Q: What is the starting design, and how does it sit on its target?

A: It is an antibody Fv against the ribosomal processing cysteine protease Prp from Eubacteriaceae. All structures and binding outcomes here are computed predictions, not laboratory measurements.

Q: The target sequence is MIQINVWEDEEQKIKKFLVKGHAGYGEEGWDIVCSAVSALTIATLNGLTEYVSIPLDIEIEDGYVYCAITTKMSKLQTIQSQAILQTMKLAFENIVDEYGEYVKMDKMKI

The starting Fv is VH: QVQLVQSGAEVKKPGASVKVSCKASGYDFELYILHWVRQAPGQRLEWMGDITIDNGDTGYNQKFKGRVTITRDTSASTAYMELSSLRSEDTAVYYCARDADNTLDSWGQGTLVTVSS VL: DIVMTQSPLSLPVTPGEPASISCRSRQSLDRKVGPTFVAWYLQKPGQSPQLLIYKVSNRFSGVPDRFSGSGSGTDFTLKISRVEAEDVGVYYCFQNTKSPITFGGGTKLEIK

Co-folded model of the target and the binder:
């Protein structure tokens, strides 16, 4: 089971997220689900760090990715980062809709 | 073309205050953070603080102990830095600079502030 | 505050020859993930600083390709492959990886 947590402020802006676990059932071809979640997570981190160039509080270990925005951002960086993060959230929602027995997502308030 | 145009040189006495302006053009002023940096004669560049133009949030170097106030007027595309309780060691060239992706990519021409008896 | 130490303080160079400027931080500027925010500026006589290199090794728009940056951890280098007369001035390294922003002490490049 892959667990995804997304933390939003009162304006529904994503401030942090956690992706942990494994789909667990690689013998049945559901390794595609793990690969999809991992690729999306990595693409999001690269967009935030390389393109928007914001400092992030990041922890990466096997089966565990944590990301938090903890620094002041310009209006431009806020717009850019939210576009990236909201795209990630929408894609995760689609994966959960299709593969809900392997992936779960919870939305949390800050 | 990004331009930051600062107010002119100032001569002040110890204990006075100075307010330096920085007028931006050639880009969307509200989208960026703007910083203030000074350079005393023969000294390195020293960061004083910054302002998020959109919402007015500021950050300051603790070295100045609350003597620095940074503000902006978005309708005038202008930022301001006020330094109070001036001392002779505050004699420096004061710069504004635009923050693009955590780097100061455009600088004003500098404002010489001289503090003397 | 992260102290940035530059060497040499003065760098006389014959035109057409290479130049190398070193910047050392007291603490590692490596990040667990993401880029290191180290930059290099040139301040020509009577002018404000101008950006040359950002995020360690990226040339700013309009900067000639004879300028390059490299480094990691505590050690950063600016190189000029062939010095030209217009390159004279004071070079500063800069970091914004850890608050507050700090600058190096400067390296004065001169033509001899």
């Amino acid at each position: 089971m892959i667990q995804i947590n997304v933390w939003e402020d009162e304006e529904q802006k994503i401030k942090k997220f956690l992706v942990k676990g494994h789909a667990g059932y690689g013998e049945e071809g559901w390794d595609i689900v793990c690969s999809a979640v991992s690729a999306l997570t990595i693409a999001t981190l690269n967009g935030l760090t390389e393109y928007v160039s914001i400092p992030l509080d990041i922890e990466i270990e096997d089966g565990y990715v944590y990301c938090a925005i903890t620094t002041k951002m310009s209006k431009l960086q806020t717009i850019q980062s939210q576009a990236i993060l909201q795209t990630m959230k929408l894609a995760f929602e689609n994966i959960v809709d299709e593969y809900g027995e392997y992936v779960k997502m919870d939305k949390m308030k800050i | 073309q990004v331009q930051l145009v600062q107010s002119g040189a100032e001569v002040k006495k110890p204990g006075a205050s100075v307010k330096v302006s920085c007028k931006a053009s050639g880009y969307d002023f509200e989208l960026y953070i703007l910083h203030w940096v000074r350079q005393a004669p023969g000294q390195r560049l020293e960061w004083m603080g910054d302002i998020t133009i959109d919402n007015g949030d500021t950050g300051y170097n603790q070295k100045f102990k609350g003597r620095v106030t940074i503000t902006r007027d978005t309708s005038a595309s202008t930022a301001y830095m006020e330094l109070s309780s001036l001392r002779s060691e505050d004699t420096a060239v004061y710069y504004c600079a635009r923050d693009a992706d955590n780097t100061l990519d455009s600088w004003g021409q500098g404002t010489l502030v001289t503090v003397s008896s | 505050d992260i102290v940035m130490t530059q060497s040499p303080l003065s760098l006389p160079v014959t035109p057409g020859e290479p130049a190398s400027i070193s910047c050392r931080s007291r603490q590692s500027l490596d990040r667990k993930v993401g880029p290191t925010f180290v930059a290099w500026y040139l301040q020509k006589p009577g002018q404000s600083p101008q950006l040359l290199i950002y995020k360690v090794s990226n040339r700013f728009s309009g900067v000639p390709d004879r300028f390059s940056g490299s480094g990691s951890g505590t050690d950063f280098t600016l190189k000029i492959s062939r010095v030209e007369a217009e390159d004279v001035g004071v070079y500063y390294c800069f970091q914004n990886t850890k608050s507050p922003i700090t600058f190096g002490g400067g390296t004065k490049l001169e033509i001899k």

A: Numbering is sequential along each chain. H: and L: mark the antibody's heavy and light chains, and unprefixed residues are the target's.

In CDR-H1, H:Leu31 hydrogen-bonds through its backbone to Ser74 and Leu76 and rests against Lys75 and Leu76. H:Tyr32 also meets Leu76, while H:Ile33 lies against Lys72 and Ser74. In CDR-H2, H:Asp50 and H:Asp54 form salt bridges with Lys72 and Lys75, respectively.

CDR-L1 spans a neighbouring patch, with L:Arg31 on Pro55, L:Val33 on Ile58 and Ile60, L:Pro35 on Thr49 and L:Phe37 on Ser53. H:Asp101 in CDR-H3 also touches Ser53, and L:Lys55 in CDR-L2 hydrogen-bonds to Ser53 and the Glu50 backbone.

Q: Each variant is compared with the baseline, the best design so far. What does H:Tyr32Val/H:Asp54Gly/L:Val33Asp do?

A: It is predicted to bind more weakly. H:Val32 cannot reach Leu76 as the ring does, and H:Gly54 gives up the Lys75 salt bridge. L:Asp33 hydrogen-bonds to the Ile58 backbone but loses Ile60 and puts a charge beside hydrophobic side chains. Any of these could contribute.

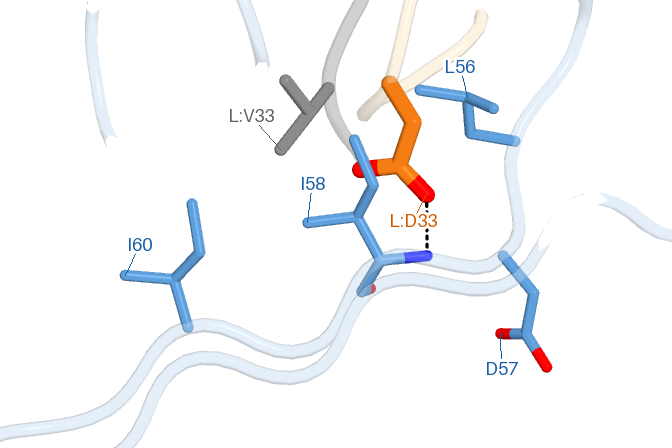
L:Val33Asp near Ile58 and Ile60, with the old side chain gray, the new one orange and target residues blue. The close-ups each come from a single predicted structure, whose polar contacts are dashed; some don't hold up in repeat predictions, and the text doesn't count them.

Q: What about H:Asp101Glu/L:Pro35Trp?

A: The modelled interface improves, and this becomes the baseline. The longer H:Glu101 still rests on Ser53. L:Trp35 leaves Thr49 to cover Glu50 and Ser53, hydrogen-bonding to the Glu50 backbone as L:Lys55 loses that bond. The broader coverage may help, but the swaps cannot be credited separately.

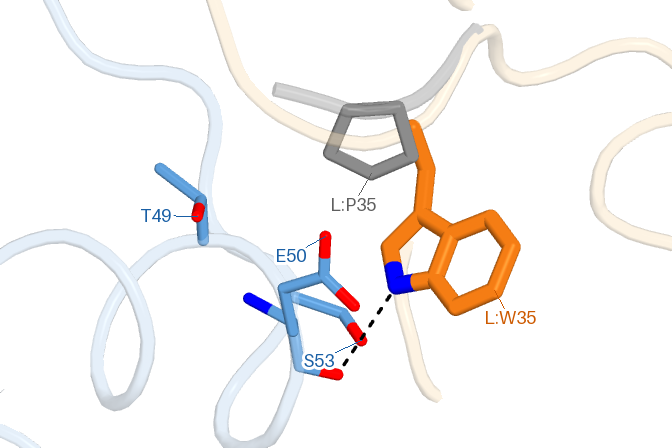
L:Pro35Trp beside Thr49, Glu50 and Ser53.

Q: How does H:Asp57Gly/L:Arg31Lys/L:Phe37Ala fare?

A: It comes out behind in the prediction. In the baseline, L:Arg31 lies on Pro55 and hydrogen-bonds to the Leu56 backbone, whereas L:Lys31 only grazes Pro55. L:Ala37 loses the ring's contact with Ser53 and Pro55, and L:Trp35 slips off Glu50. H:57 stays marginal, so thinner light-chain packing is the likelier cause.

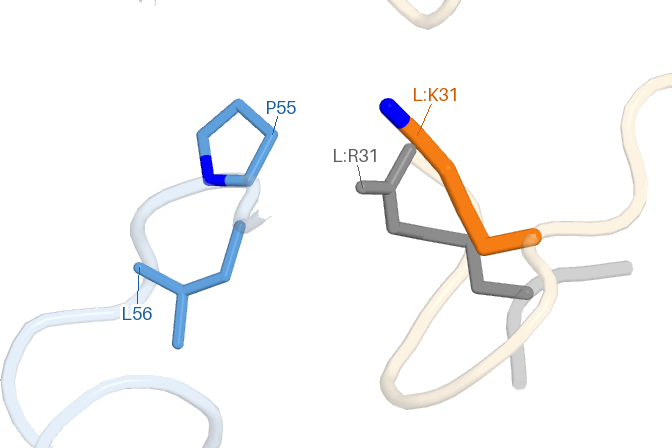
L:Arg31Lys beside Pro55 and Leu56.

Q: And L:Val33Tyr/L:Phe37Tyr?

A: The pair is predicted to be tolerated, with about the same result, so the baseline stays. L:Tyr33 adds Leu45 and Ile60 to valine's contacts with Thr49 and Ile58. L:Tyr37 hydrogen-bonds to the Ser53 backbone but leaves Pro55, and L:Trp35 loses Ser53. Gains and losses may cancel.

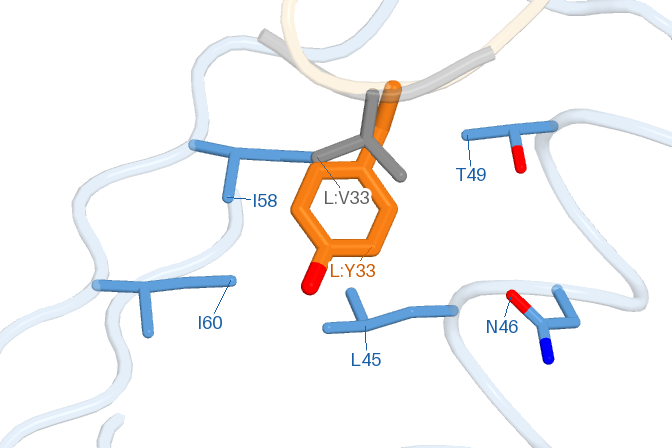
L:Val33Tyr among Leu45, Thr49, Ile58 and Ile60.

Q: What happens with H:Ile33Leu/L:Arg31Phe?

A: The modelled interface deteriorates. H:Leu33 keeps Lys72 and Ser74 but misses Met73, which isoleucine reaches in this baseline. L:Phe31 covers Pro55 but cannot hydrogen-bond to Leu56 as arginine does, and L:Trp35 loses its bond to Glu50. Which change matters most is unclear.

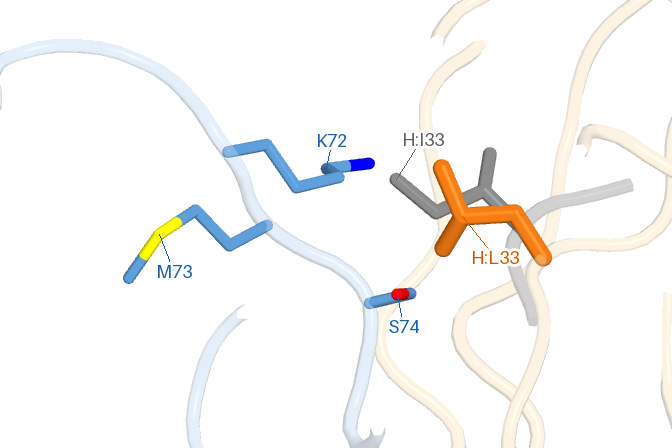
H:Ile33Leu beside Lys72, Met73 and Ser74.

Q: What does H:Tyr32Arg/H:Asp57Trp give?

A: Weaker predicted binding. H:Arg32 only brushes Ser74 and Leu76, and H:Trp57, despite its size, gets no more hold on Lys72 than aspartate. A flexible, charged side chain is probably a poor substitute for a ring against Leu76.

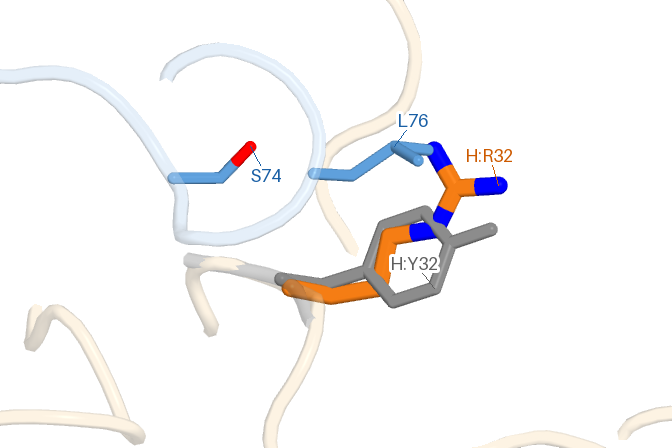
H:Tyr32Arg near Ser74 and Leu76.

Q: How about H:Ile33Tyr/H:Thr52Val?

A: This pair is predicted to be damaging. H:Val52 in CDR-H2 settles against Lys72 and Met73, which threonine only skims, but H:Tyr33 loses both and keeps just Ser74. The H:Asp54 salt bridge, the L:Arg31 bond to Leu56 and the L:Trp35 contact with Ser53 also go, suggesting that the bulky ring may shift the fit.

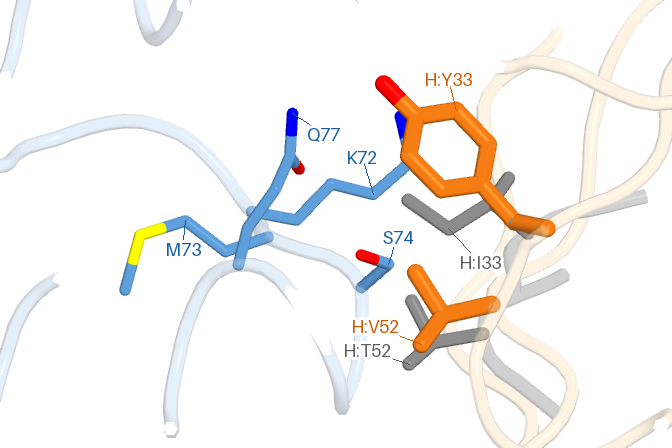
H:Ile33Tyr/H:Thr52Val around Lys72, Met73 and Ser74.

Q: And H:Asn102Gln/L:Thr97Ala?

A: This variant is predicted to bind more tightly and becomes the baseline. In CDR-H3, H:Asn102 hovers near Ser53, Pro55 and Gln77, while the longer H:Gln102 lies against Pro55. That reach is a plausible explanation, although L:97 in CDR-L3, which has no lasting target contact before or after, could act indirectly.

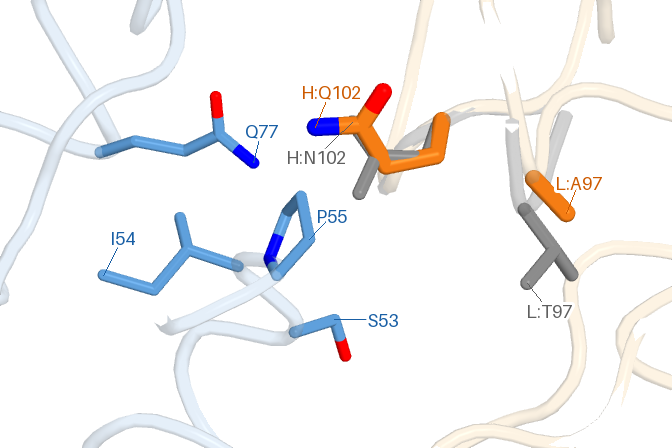
H:Asn102Gln/L:Thr97Ala, with Ser53, Pro55 and Gln77.

Q: What follows from L:Gly34Arg/L:Trp35Leu?

A: The prediction puts it behind. L:Arg34 hydrogen-bonds to Asn46, where glycine only brushes Thr49, and H:Glu101 gains a bond to Ser53. L:Leu35 touches Thr49 and Ser53 but loses Glu50. Replacing a flexible glycine may strain CDR-L1, though the contacts do not settle the cause.

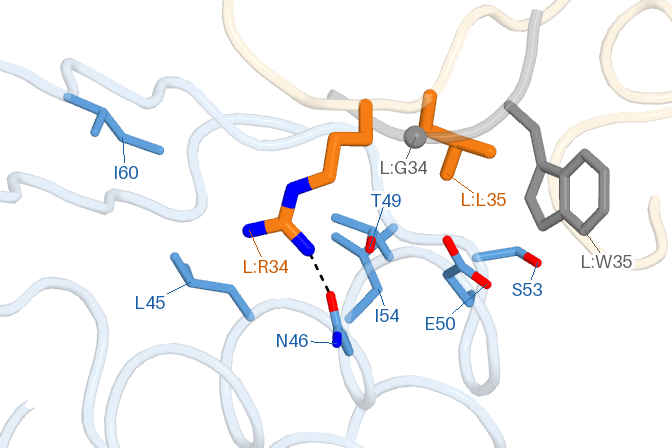
L:Gly34Arg/L:Trp35Leu near Asn46, Thr49, Glu50 and Ser53.

Q: What about H:Ile33Val/H:Asp57Ser/L:Lys32Asn?

A: The modelled interface deteriorates sharply. The shorter H:Val33 keeps Ser74 but loses Lys72. H:Ser57 and L:Asn32 remain on the fringes of Lys72 and Ile58, respectively, like the residues they replace. The lost packing may contribute, but it hardly explains so large a drop.

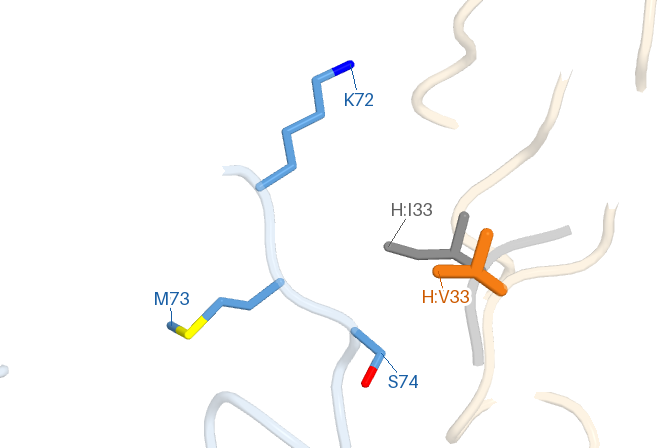
H:Ile33Val beside Lys72, Met73 and Ser74.

Q: How does H:Gln102Gly/L:Trp35Pro do?

A: It is predicted to bind more weakly. H:Gly102 has no side chain to lay on Pro55, and L:Pro35 trades Glu50 and Ser53 for Thr49. L:Phe37 also leaves Pro55, L:Val33 leaves Thr49, and the Lys75 salt bridge breaks, so the fit appears to loosen across both chains.

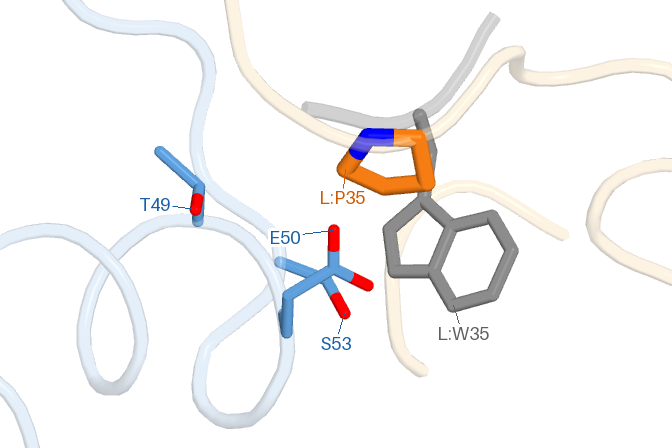
L:Trp35Pro beside Thr49, Glu50 and Ser53.

Q: And H:Leu31Val/H:Asp57Pro/L:Phe37Leu?

A: It falls far behind in the prediction, and its placement is too uncertain to read contacts from. The swaps alter the leucine anchored along Ser74 to Leu76, remove the ring on Ser53 and Pro55, and put a rigid proline into CDR-H2. Any of them could unsettle the complex.

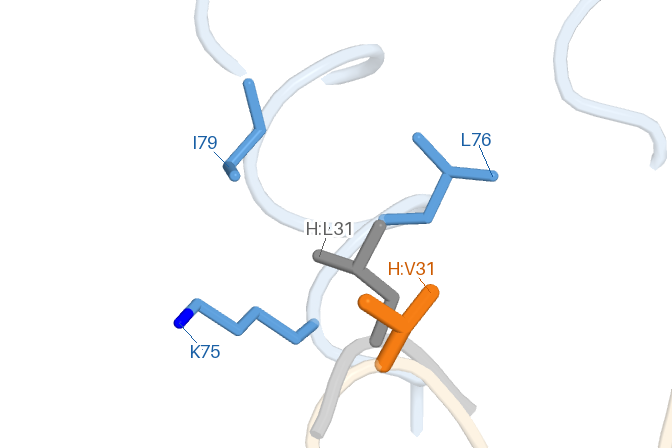
H:Leu31Val with Lys75, Leu76 and Ile79.

Q: What does H:Ile33Val/L:Arg31Pro do?

A: The combination is predicted to be damaging. H:Val33 again falls short of Lys72, L:Pro31 gives up arginine's contact with Pro55, and L:Val33 loses Thr49. Both replacements seem too short to reach their partners.

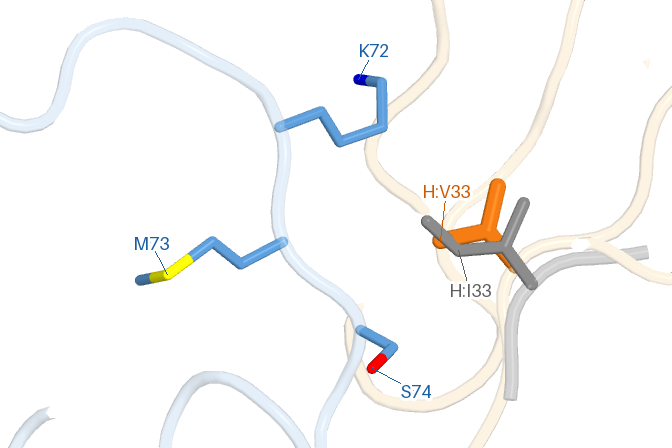
H:Ile33Val next to Lys72, Met73 and Ser74.

Q: How does H:Thr52Gly/H:Glu101Arg/L:Val33Ser compare?

A: It comes out behind in the prediction. H:Arg101 keeps the Ser53 contact and adds hydrogen bonds to Ser53 and the Glu50 backbone. The H:Asp57 backbone bonds to Lys72, and L:Arg31 forms a salt bridge with the target's Asp57. However, H:Gly52 withdraws from the target, L:Ser33 loses Thr49, and both the Lys75 salt bridge and the L:Trp35 bond to Glu50 disappear. The new polar contacts apparently do not compensate.

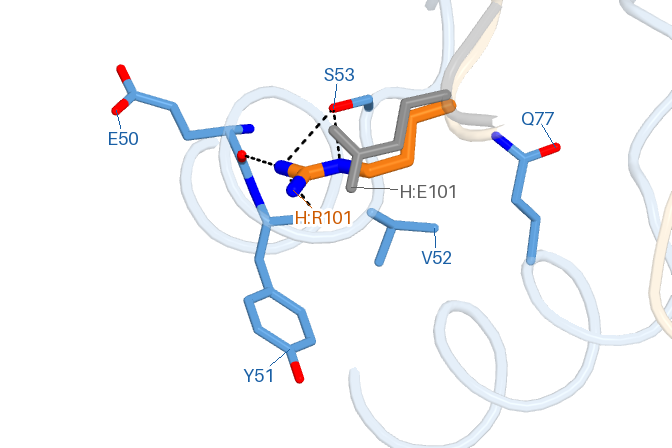
H:Glu101Arg near Glu50, Ser53 and Gln77.

Q: What about L:Arg31Tyr/L:Trp35Pro/L:Val56Ala?

A: It is predicted to be advantageous and becomes the baseline. L:Tyr31 takes over arginine's contact with Pro55, L:Pro35 returns from Glu50 and Ser53 to Thr49, and L:56 in CDR-L2 stays off the target. Rings often pack well against proline, but L:Phe31 appears in a variant that falls behind, so the contacts leave this gain unexplained. Tryptophan at L:35 is evidently dispensable here.

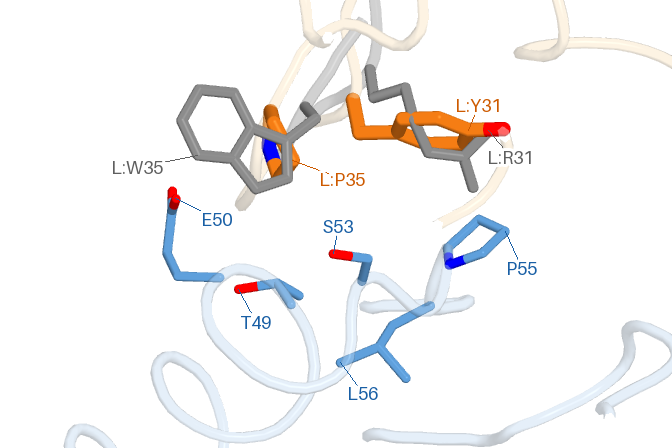
L:Arg31Tyr/L:Trp35Pro with Thr49, Glu50, Ser53 and Pro55.

Q: Which design is best overall?

A: That last variant, which has a confidently modelled interface and comes out far ahead of the start in the prediction. It carries H:Asp101Glu/H:Asn102Gln/L:Arg31Tyr/L:Val56Ala/L:Thr97Ala, with L:35 back at proline.

Its sequence is VH: QVQLVQSGAEVKKPGASVKVSCKASGYDFELYILHWVRQAPGQRLEWMGDITIDNGDTGYNQKFKGRVTITRDTSASTAYMELSSLRSEDTAVYYCARDAEQTLDSWGQGTLVTVSS VL: DIVMTQSPLSLPVTPGEPASISCRSRQSLDYKVGPTFVAWYLQKPGQSPQLLIYKASNRFSGVPDRFSGSGSGTDFTLKISRVEAEDVGVYYCFQNAKSPITFGGGTKLEIK

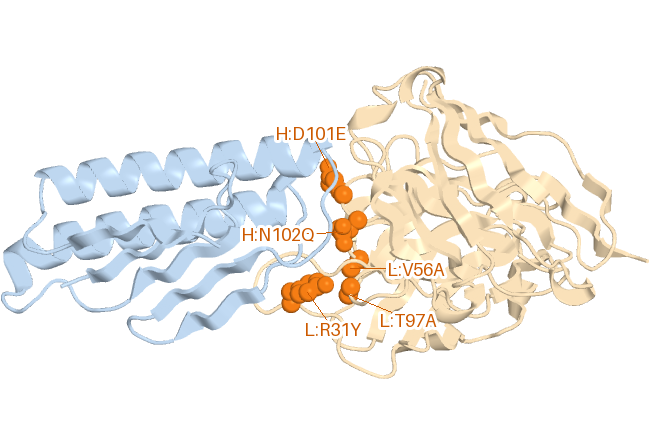
The whole final complex, with the target pale blue, the binder pale orange and side chains that differ from the start as orange spheres.

Q: What does this target want from a binder?

A: Along Lys72 to Leu76, the predictions favor the starting heavy-chain arrangement: leucine at H:31 with its backbone hydrogen bonds, tyrosine at H:32 on Leu76, isoleucine at H:33, and aspartates at H:50 and H:54 facing the lysines.

Around Ser53 and Pro55, they favor side chains with enough reach to cover the loop: glutamate at H:101, glutamine at H:102, tyrosine at L:31 and an aromatic ring at L:37, with L:Lys55 hydrogen-bonding to Ser53. Near Thr49 and Ile58, L:33 accepts valine or tyrosine, while L:35 can be proline or tryptophan depending on the other swaps.

They disfavor replacing H:Ile33 or H:Tyr32, shortening side chains that cover Pro55, putting small polar residues at L:33, and gaining hydrogen bonds at the expense of packing or the Lys75 salt bridge. Because every variant combines swaps, each single-position preference remains an inference.